The binder, an antibody Fv, covers a surface of β-strands and adjoining loops on a bacterial RodZ domain-containing protein. All structures and outcomes below are predictions from a structural model, plausible but not tested by experiment. Residues are numbered sequentially along each chain.

Target: MDVRDATGKRLDSGIKKAGQVLDLEGKAPFRVRLGAPSAVKINIKGQPFDLSRYPASKPVTLKLPQ

Starting design: VH: QVQLVQSGAEVKKPGSSVKVSCKASGGSIRNDIISWVRQAPGQGLEWMGWIVPIFGTTNYAQKFQGRVIITADESSNTAYMELNSLKSEDTAVYYCAKDDDSSGPEGSPNWFILLDIWGQGTMVTVSS VL: DIVLTQTPLSLPVSLGDQASISCRSSQSLLDSFGDNSLHWYLQKPGQSPKLLIYKVSNRLSGVPDRFSGSGSGTDFTLKISRVEAEDLGVYFCSQEGEGFRLTFGAGTKLELK

A model of the two together, with the target as the first chain:
Amino acid sequence: MDVRDATGKRLDSGIKKAGQVLDLEGKAPFRVRLGAPSAVKINIKGQPFDLSRYPASKPVTLKLPQ
Amino acid sequence: QVQLVQSGAEVKKPGSSVKVSCKASGGSIRNDIISWVRQAPGQGLEWMGWIVPIFGTTNYAQKFQGRVIITADESSNTAYMELNSLKSEDTAVYYCAKDDDSSGPEGSPNWFILLDIWGQGTMVTVSS
Amino acid sequence: DIVLTQTPLSLPVSLGDQASISCRSSQSLLDSFGDNSLHWYLQKPGQSPKLLIYKVSNRLSGVPDRFSGSGSGTDFTLKISRVEAEDLGVYFCSQEGEGFRLTFGAGTKLELK
Repeated sequence: MDVRDATGKRLDSGIKKAGQVLDLEGKAPFRVRLGAPSAVKINIKGQPFDLSRYPASKPVTLKLPQ
Repeated sequence: QVQLVQSGAEVKKPGSSVKVSCKASGGSIRNDIISWVRQAPGQGLEWMGWIVPIFGTTNYAQKFQGRVIITADESSNTAYMELNSLKSEDTAVYYCAKDDDSSGPEGSPNWFILLDIWGQGTMVTVSS
Repeated sequence: DIVLTQTPLSLPVSLGDQASISCRSSQSLLDSFGDNSLHWYLQKPGQSPKLLIYKVSNRLSGVPDRFSGSGSGTDFTLKISRVEAEDLGVYFCSQEGEGFRLTFGAGTKLELK
């Protein structure tokens, strides 16, 4: 798991378990690397971000918002 | 499907400002990153900045910081670029451009800023 | 900001030639995810630029396989194995880095001898 905002600031402290919720605060856009999209739920400035369009069990690297 | 249509050519005097519009059709710009790129006659491409309309966040190239203002209006699906204190060297074609995210996640260049969809360009001529 | 230096600035060719265009960055483009954020565009006369290749070597759909990209870190190359008339124009490399601040190379004009 690696999550950064547009300034390069790393935001992903402490996420270690399936089902974790990320509340992304900082300067959009965000760069997000996940081991599996099904392992996390992402909120961007209070809005849920739908990961269902991504393969559930494959690593993914995303620019958010998309 | 998604198209970006820009406002028409403009002739400006030094010291004035210009505001170019970029209207999207075929999809909302809300979750996009809209970039502005200019090209002086016979010259290369020069990135000016971008906006993320859903959050209103912007990023500007250092050369234009303090002179450029990029905005977006979600209700009209339109982005704008305003360049102030115009000089003759600002004579250029101004483009808006965005990523085409209709490809989906497989093989998608989703985590880069790619300029796949371009407007037709707006010629701005600055002369006295 | 990151400077991209393209060489050559002008590349005269005959149709059927192999062409090679270099892009060198002032800083490594290898990001913390292990990817190089280096992309290639073609601008034909009188047209808006078109994206050809992203992330060094990935061709967009519809881009012929005679186009290939390679490189890592600071040195990148676009090759055209057999130049066709439709390939003529100006090629630009670009990057956005981890901060999403775009820069372009100055361009390489691919033109007939």

## Heavy-chain T57D

T57 lies in CDR-H2. Its contacts are unknown, because the starting design cannot be placed reliably on the target. Predicted affinity rises with T57D, and the mutation is kept. The aspartate rests against target K27 and A28, hydrogen-bonds to the A28 backbone and forms a salt bridge with K45. A negative charge probably suits these lysine-bearing loops.

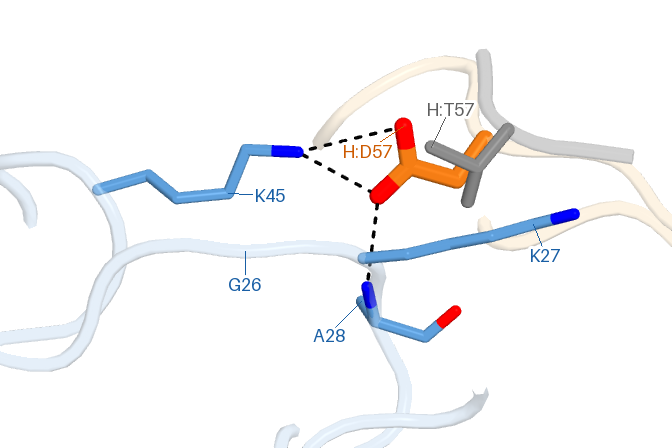
Heavy-chain T57D with target G26, K27, A28 and K45; close-ups show the old side chain in gray, the new in orange and target residues in blue. Here and below, any dashes link polar atoms that lie close in one sampled model; the description keeps to bonds found in a majority of the models.

## Heavy-chain D99P

D99, in CDR-H3, forms a salt bridge with target K63. The proline variant comes out behind in the prediction. P99 only grazes target Q66, and heavy-chain F112 replaces I33 against K63. Losing the charge pair is the likely cost, although proline may also strain the loop.

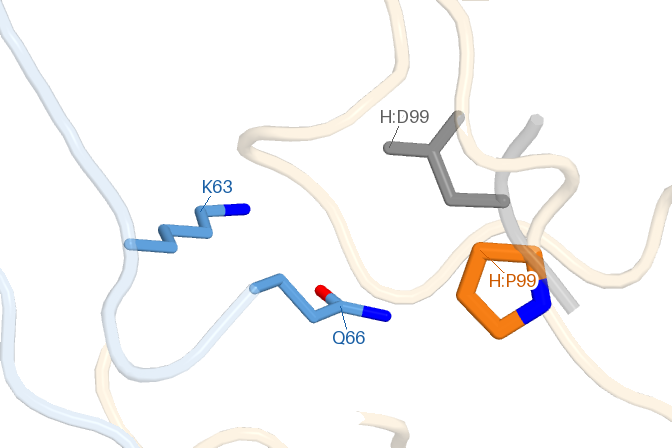
Heavy-chain D99P with target K63 and Q66.

## Heavy-chain W111P

W111, in CDR-H3, lies against target R31, T61, L62 and K63. W111P is predicted to stabilize the complex and is carried forward. Proline still touches R31 and T61, while heavy-chain P109 reaches target L62, N110 hydrogen-bonds to K63 and F55 meets F49. The smaller, stiffer residue may let the loop settle along the target strand.

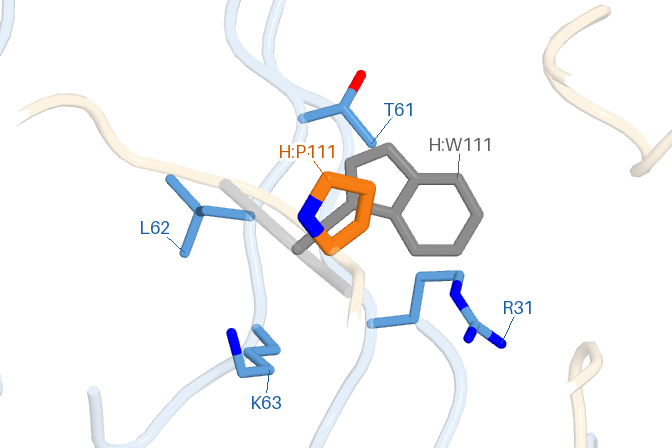
Heavy-chain W111P with target R31, T61, L62 and K63.

## Heavy-chain W50I

W50, in CDR-H2, contacts target P29. Isoleucine leaves predicted affinity essentially unchanged, and W50 stays. I50 also touches P29, as does heavy-chain V52, and light-chain E98 gains a salt bridge with target R4. A smaller hydrophobic side chain apparently suffices here.

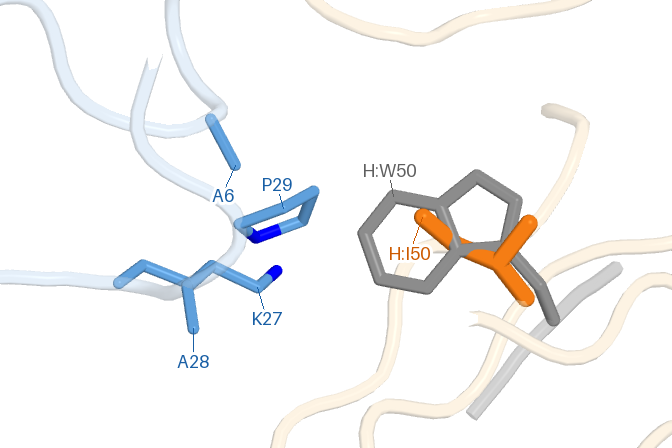
Heavy-chain W50I with target A6, K27, A28 and P29.

## Heavy-chain F55K, D57G and D101T

In CDR-H2, F55 nestles among target A28, I44, K45, Q47, F49 and P65, and D57 engages K27, A28 and K45. D101, in CDR-H3, brushes target R53. Together the mutations are strongly disfavored by the calculation, which no longer gives a dependable binding geometry. Placing lysine in a largely nonpolar site while removing the neighboring salt bridge is a plausible cause, but the effects cannot be separated.

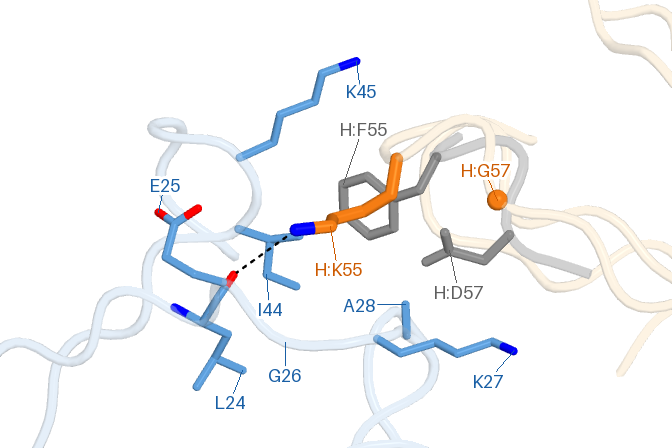
Heavy-chain F55K and D57G with target L24, E25, G26, K27, A28, I44 and K45.

## Heavy-chain V52A

V52, in CDR-H2, touches target A28 and P65. With alanine, predicted affinity falls. A52 makes no lasting contact, and heavy-chain F55 loses target F49, although new contacts appear in CDR-H3 and CDR-L1. Alanine is probably too short to fill this nonpolar space.

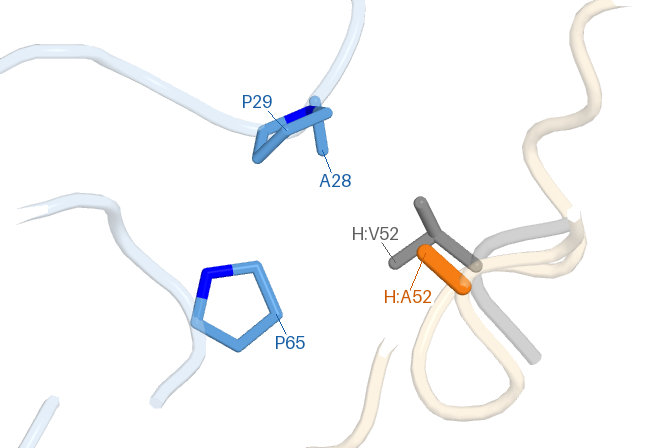
Heavy-chain V52A with target A28, P29 and P65.

## Light-chain S32D

S32, in CDR-L1, has no persistent contact with the target. The calculation rates S32D level with the best design so far, so serine remains. Aspartate forms a salt bridge with target R4, but light-chain F33 loses target T61. The two changes may cancel, or an exposed charge pair may simply add little.

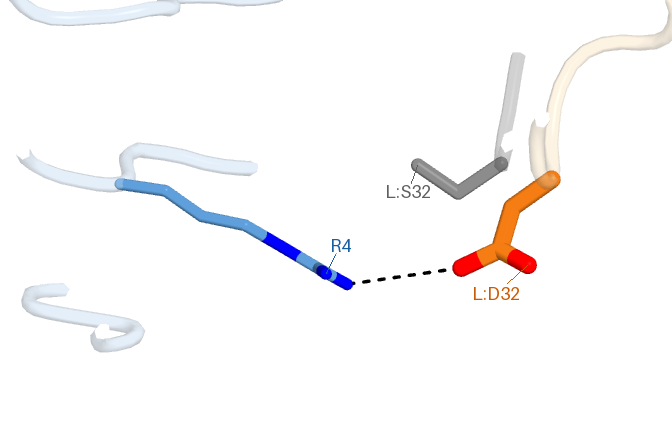
Light-chain S32D with target R4.

## Heavy-chain T58V

T58, in CDR-H2, makes a backbone hydrogen bond with target K27. T58V is neutral in the prediction and is not retained. Valine preserves the bond, suggesting that the threonine hydroxyl is dispensable.

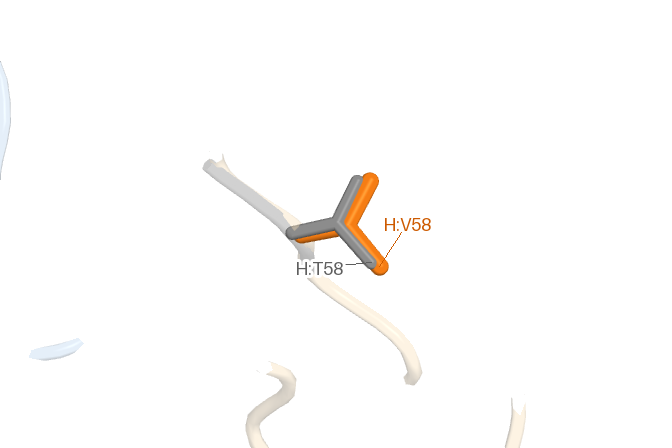
Heavy-chain T58V, with no target residue near enough to draw.

## Light-chain E98Q

E98, in CDR-L3, makes a backbone hydrogen bond with target R31. Predicted affinity holds steady with glutamine, and E98 stays. Q98 keeps that bond and adds another to R31, which may compensate for the lost attraction between opposite charges.

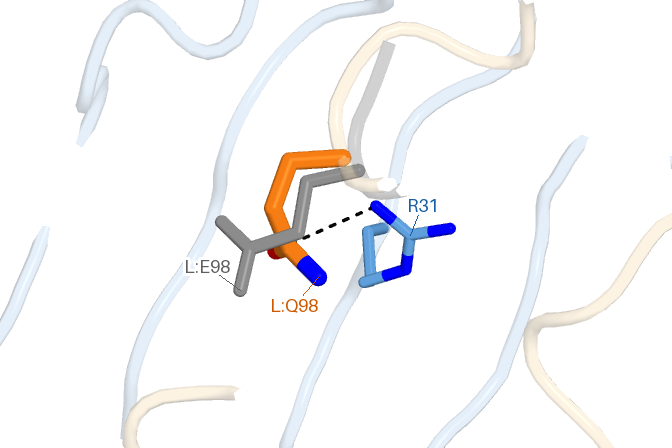
Light-chain E98Q with target R31.

## Heavy-chain D101Q

D101 makes only glancing contact with target R53. The glutamine variant comes out even with the best design so far and is set aside. Q101 has no regular target partner, so the charge at this peripheral position seems to matter little.

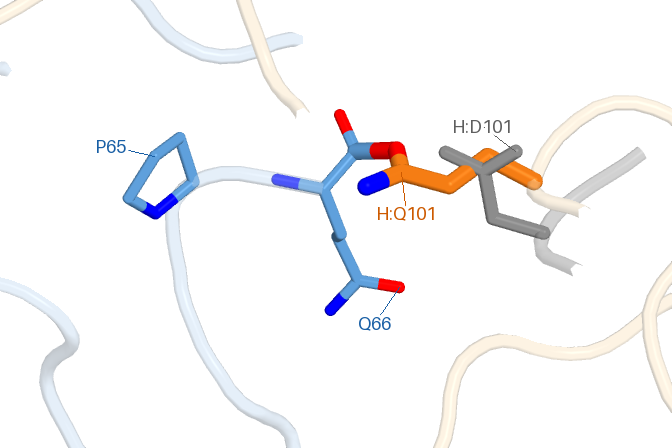
Heavy-chain D101Q with target P65 and Q66.

## Heavy-chain D101P and P109G, light-chain F33W

In CDR-H3, D101 brushes target R53, and P109 rests on Y54 and L62. Light-chain F33, in CDR-L1, covers target D2, R31, R33 and T61. This variant comes out ahead in the prediction, and all three mutations are kept.

W33 retains those contacts, adds target V32 and hydrogen-bonds to D2, while light-chain E96 gains a salt bridge with target R31. Heavy-chain P101 and G109 touch the target only lightly. The larger indole ring, with its hydrogen-bond donor, could explain the gain, but so could a reshaped CDR-H3, and no variant isolates either.

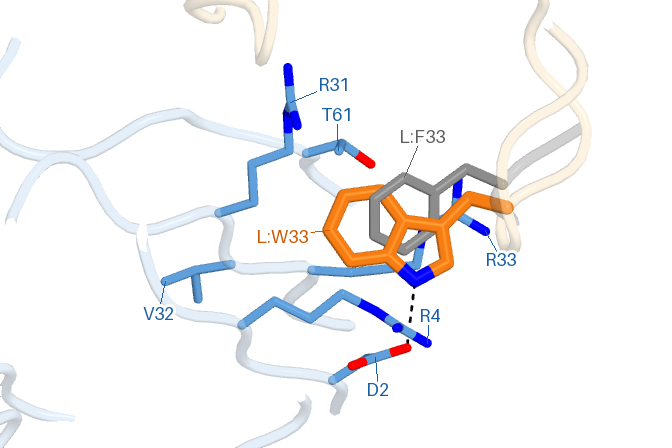
Light-chain F33W with target D2, R4, R31, V32, R33 and T61.

## Heavy-chain S103I

S103, in CDR-H3, does not consistently reach the target. Isoleucine makes no appreciable difference to predicted affinity and is not adopted. It too finds no partner, which probably explains the result. Heavy-chain N110 loses a hydrogen bond to target K63 without evident cost.

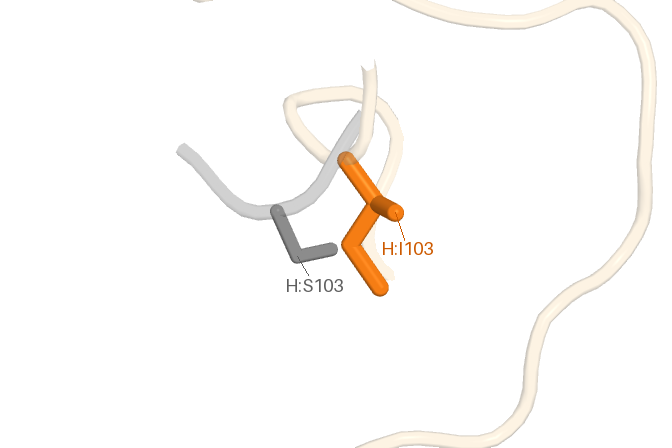
Heavy-chain S103I, with no target residue close enough to show.

## Heavy-chain F112P

F112, in CDR-H3, makes a backbone hydrogen bond with target K63. Proline is predicted to destabilize the complex severely. That bond survives, but heavy-chain N110 loses its bonds to K63, including the backbone pairing, and P111 loses its bond to target R31. New contacts from heavy-chain P105 to target Y54 and from G107 to T61 do not compensate. A second consecutive proline probably distorts the loop, and the aromatic ring may also have supported its shape.

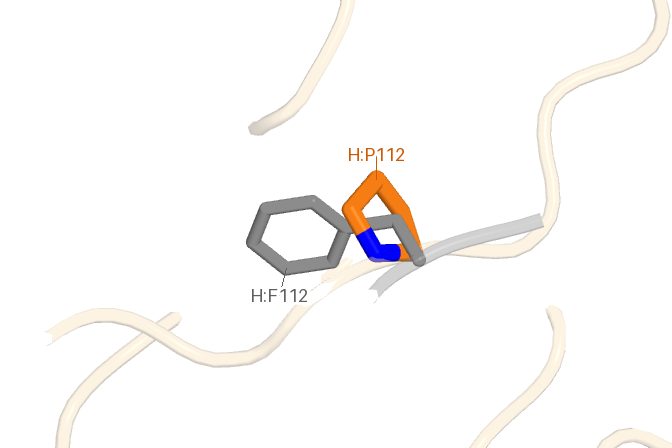
Heavy-chain F112P, with no target residue within drawing range.

## Heavy-chain I113L

I113, in CDR-H3, lacks a stable target contact. The calculation has no preference between it and leucine, so I113 stays. L113 also remains off the target, as might be expected for so conservative a mutation. The heavy-chain N110 hydrogen bond to target K63 again disappears without apparent penalty.

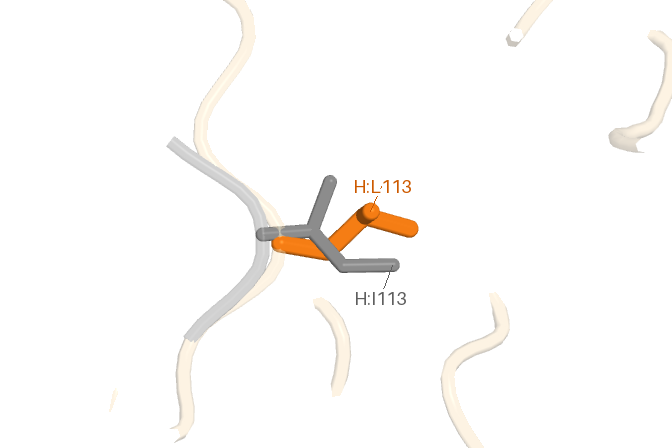
Heavy-chain I113L, with no target residue nearby to display.

## Heavy-chain N31S, D99I and F112Y

N31, in CDR-H1, touches target P65 and pairs backbone to backbone with Q66. D99 forms its salt bridge with target K63, and F112 its backbone bond. Predicted affinity falls for this combination. S31 and I99 merely skim the target, Y112 keeps the backbone bond, and heavy-chain P111 loses target R31. Removal of the salt bridge may contribute, as with D99P, but no single mutation can be blamed.

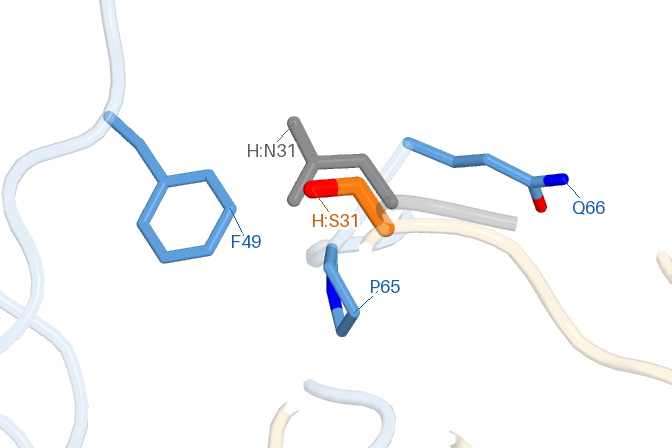
Heavy-chain N31S with target F49, P65 and Q66.

## What the predictions favor

The best design overall carries heavy-chain T57D, D101P, P109G and W111P with light-chain F33W. It comes out far ahead of the start in the prediction, and its interface is modelled with moderate confidence.

Final design: VH: QVQLVQSGAEVKKPGSSVKVSCKASGGSIRNDIISWVRQAPGQGLEWMGWIVPIFGDTNYAQKFQGRVIITADESSNTAYMELNSLKSEDTAVYYCAKDDPSSGPEGSGNPFILLDIWGQGTMVTVSS VL: DIVLTQTPLSLPVSLGDQASISCRSSQSLLDSWGDNSLHWYLQKPGQSPKLLIYKVSNRLSGVPDRFSGSGSGTDFTLKISRVEAEDLGVYFCSQEGEGFRLTFGAGTKLELK

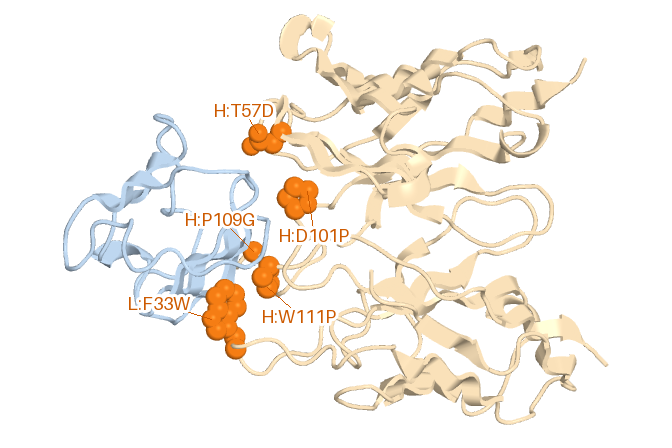
The final complex, with the target in pale blue, the binder in pale orange and side chains that differ from the start as orange spheres.

The predictions favor acidic side chains at heavy-chain 57 and 99, facing target K45 and K63. They favor nonpolar packing from CDR-H2: tryptophan or isoleucine at 50 against target P29, valine at 52 against A28 and P65, and probably phenylalanine at 55 beside I44 and F49. In CDR-H3, proline is preferred to tryptophan at 111, within a stretch from 110 to 112 that makes backbone bonds with target K63 and R31. Light-chain W33 and E96 also engage R31, though their individual value is untested.

Mutations to avoid are proline at heavy-chain 112, alanine at 52, removal of the acid at 99, and the combination that puts lysine at 55 and glycine at 57. Single substitutions at peripheral positions, such as heavy-chain 101, 103 and 113 or light-chain 32, bring no predicted gain.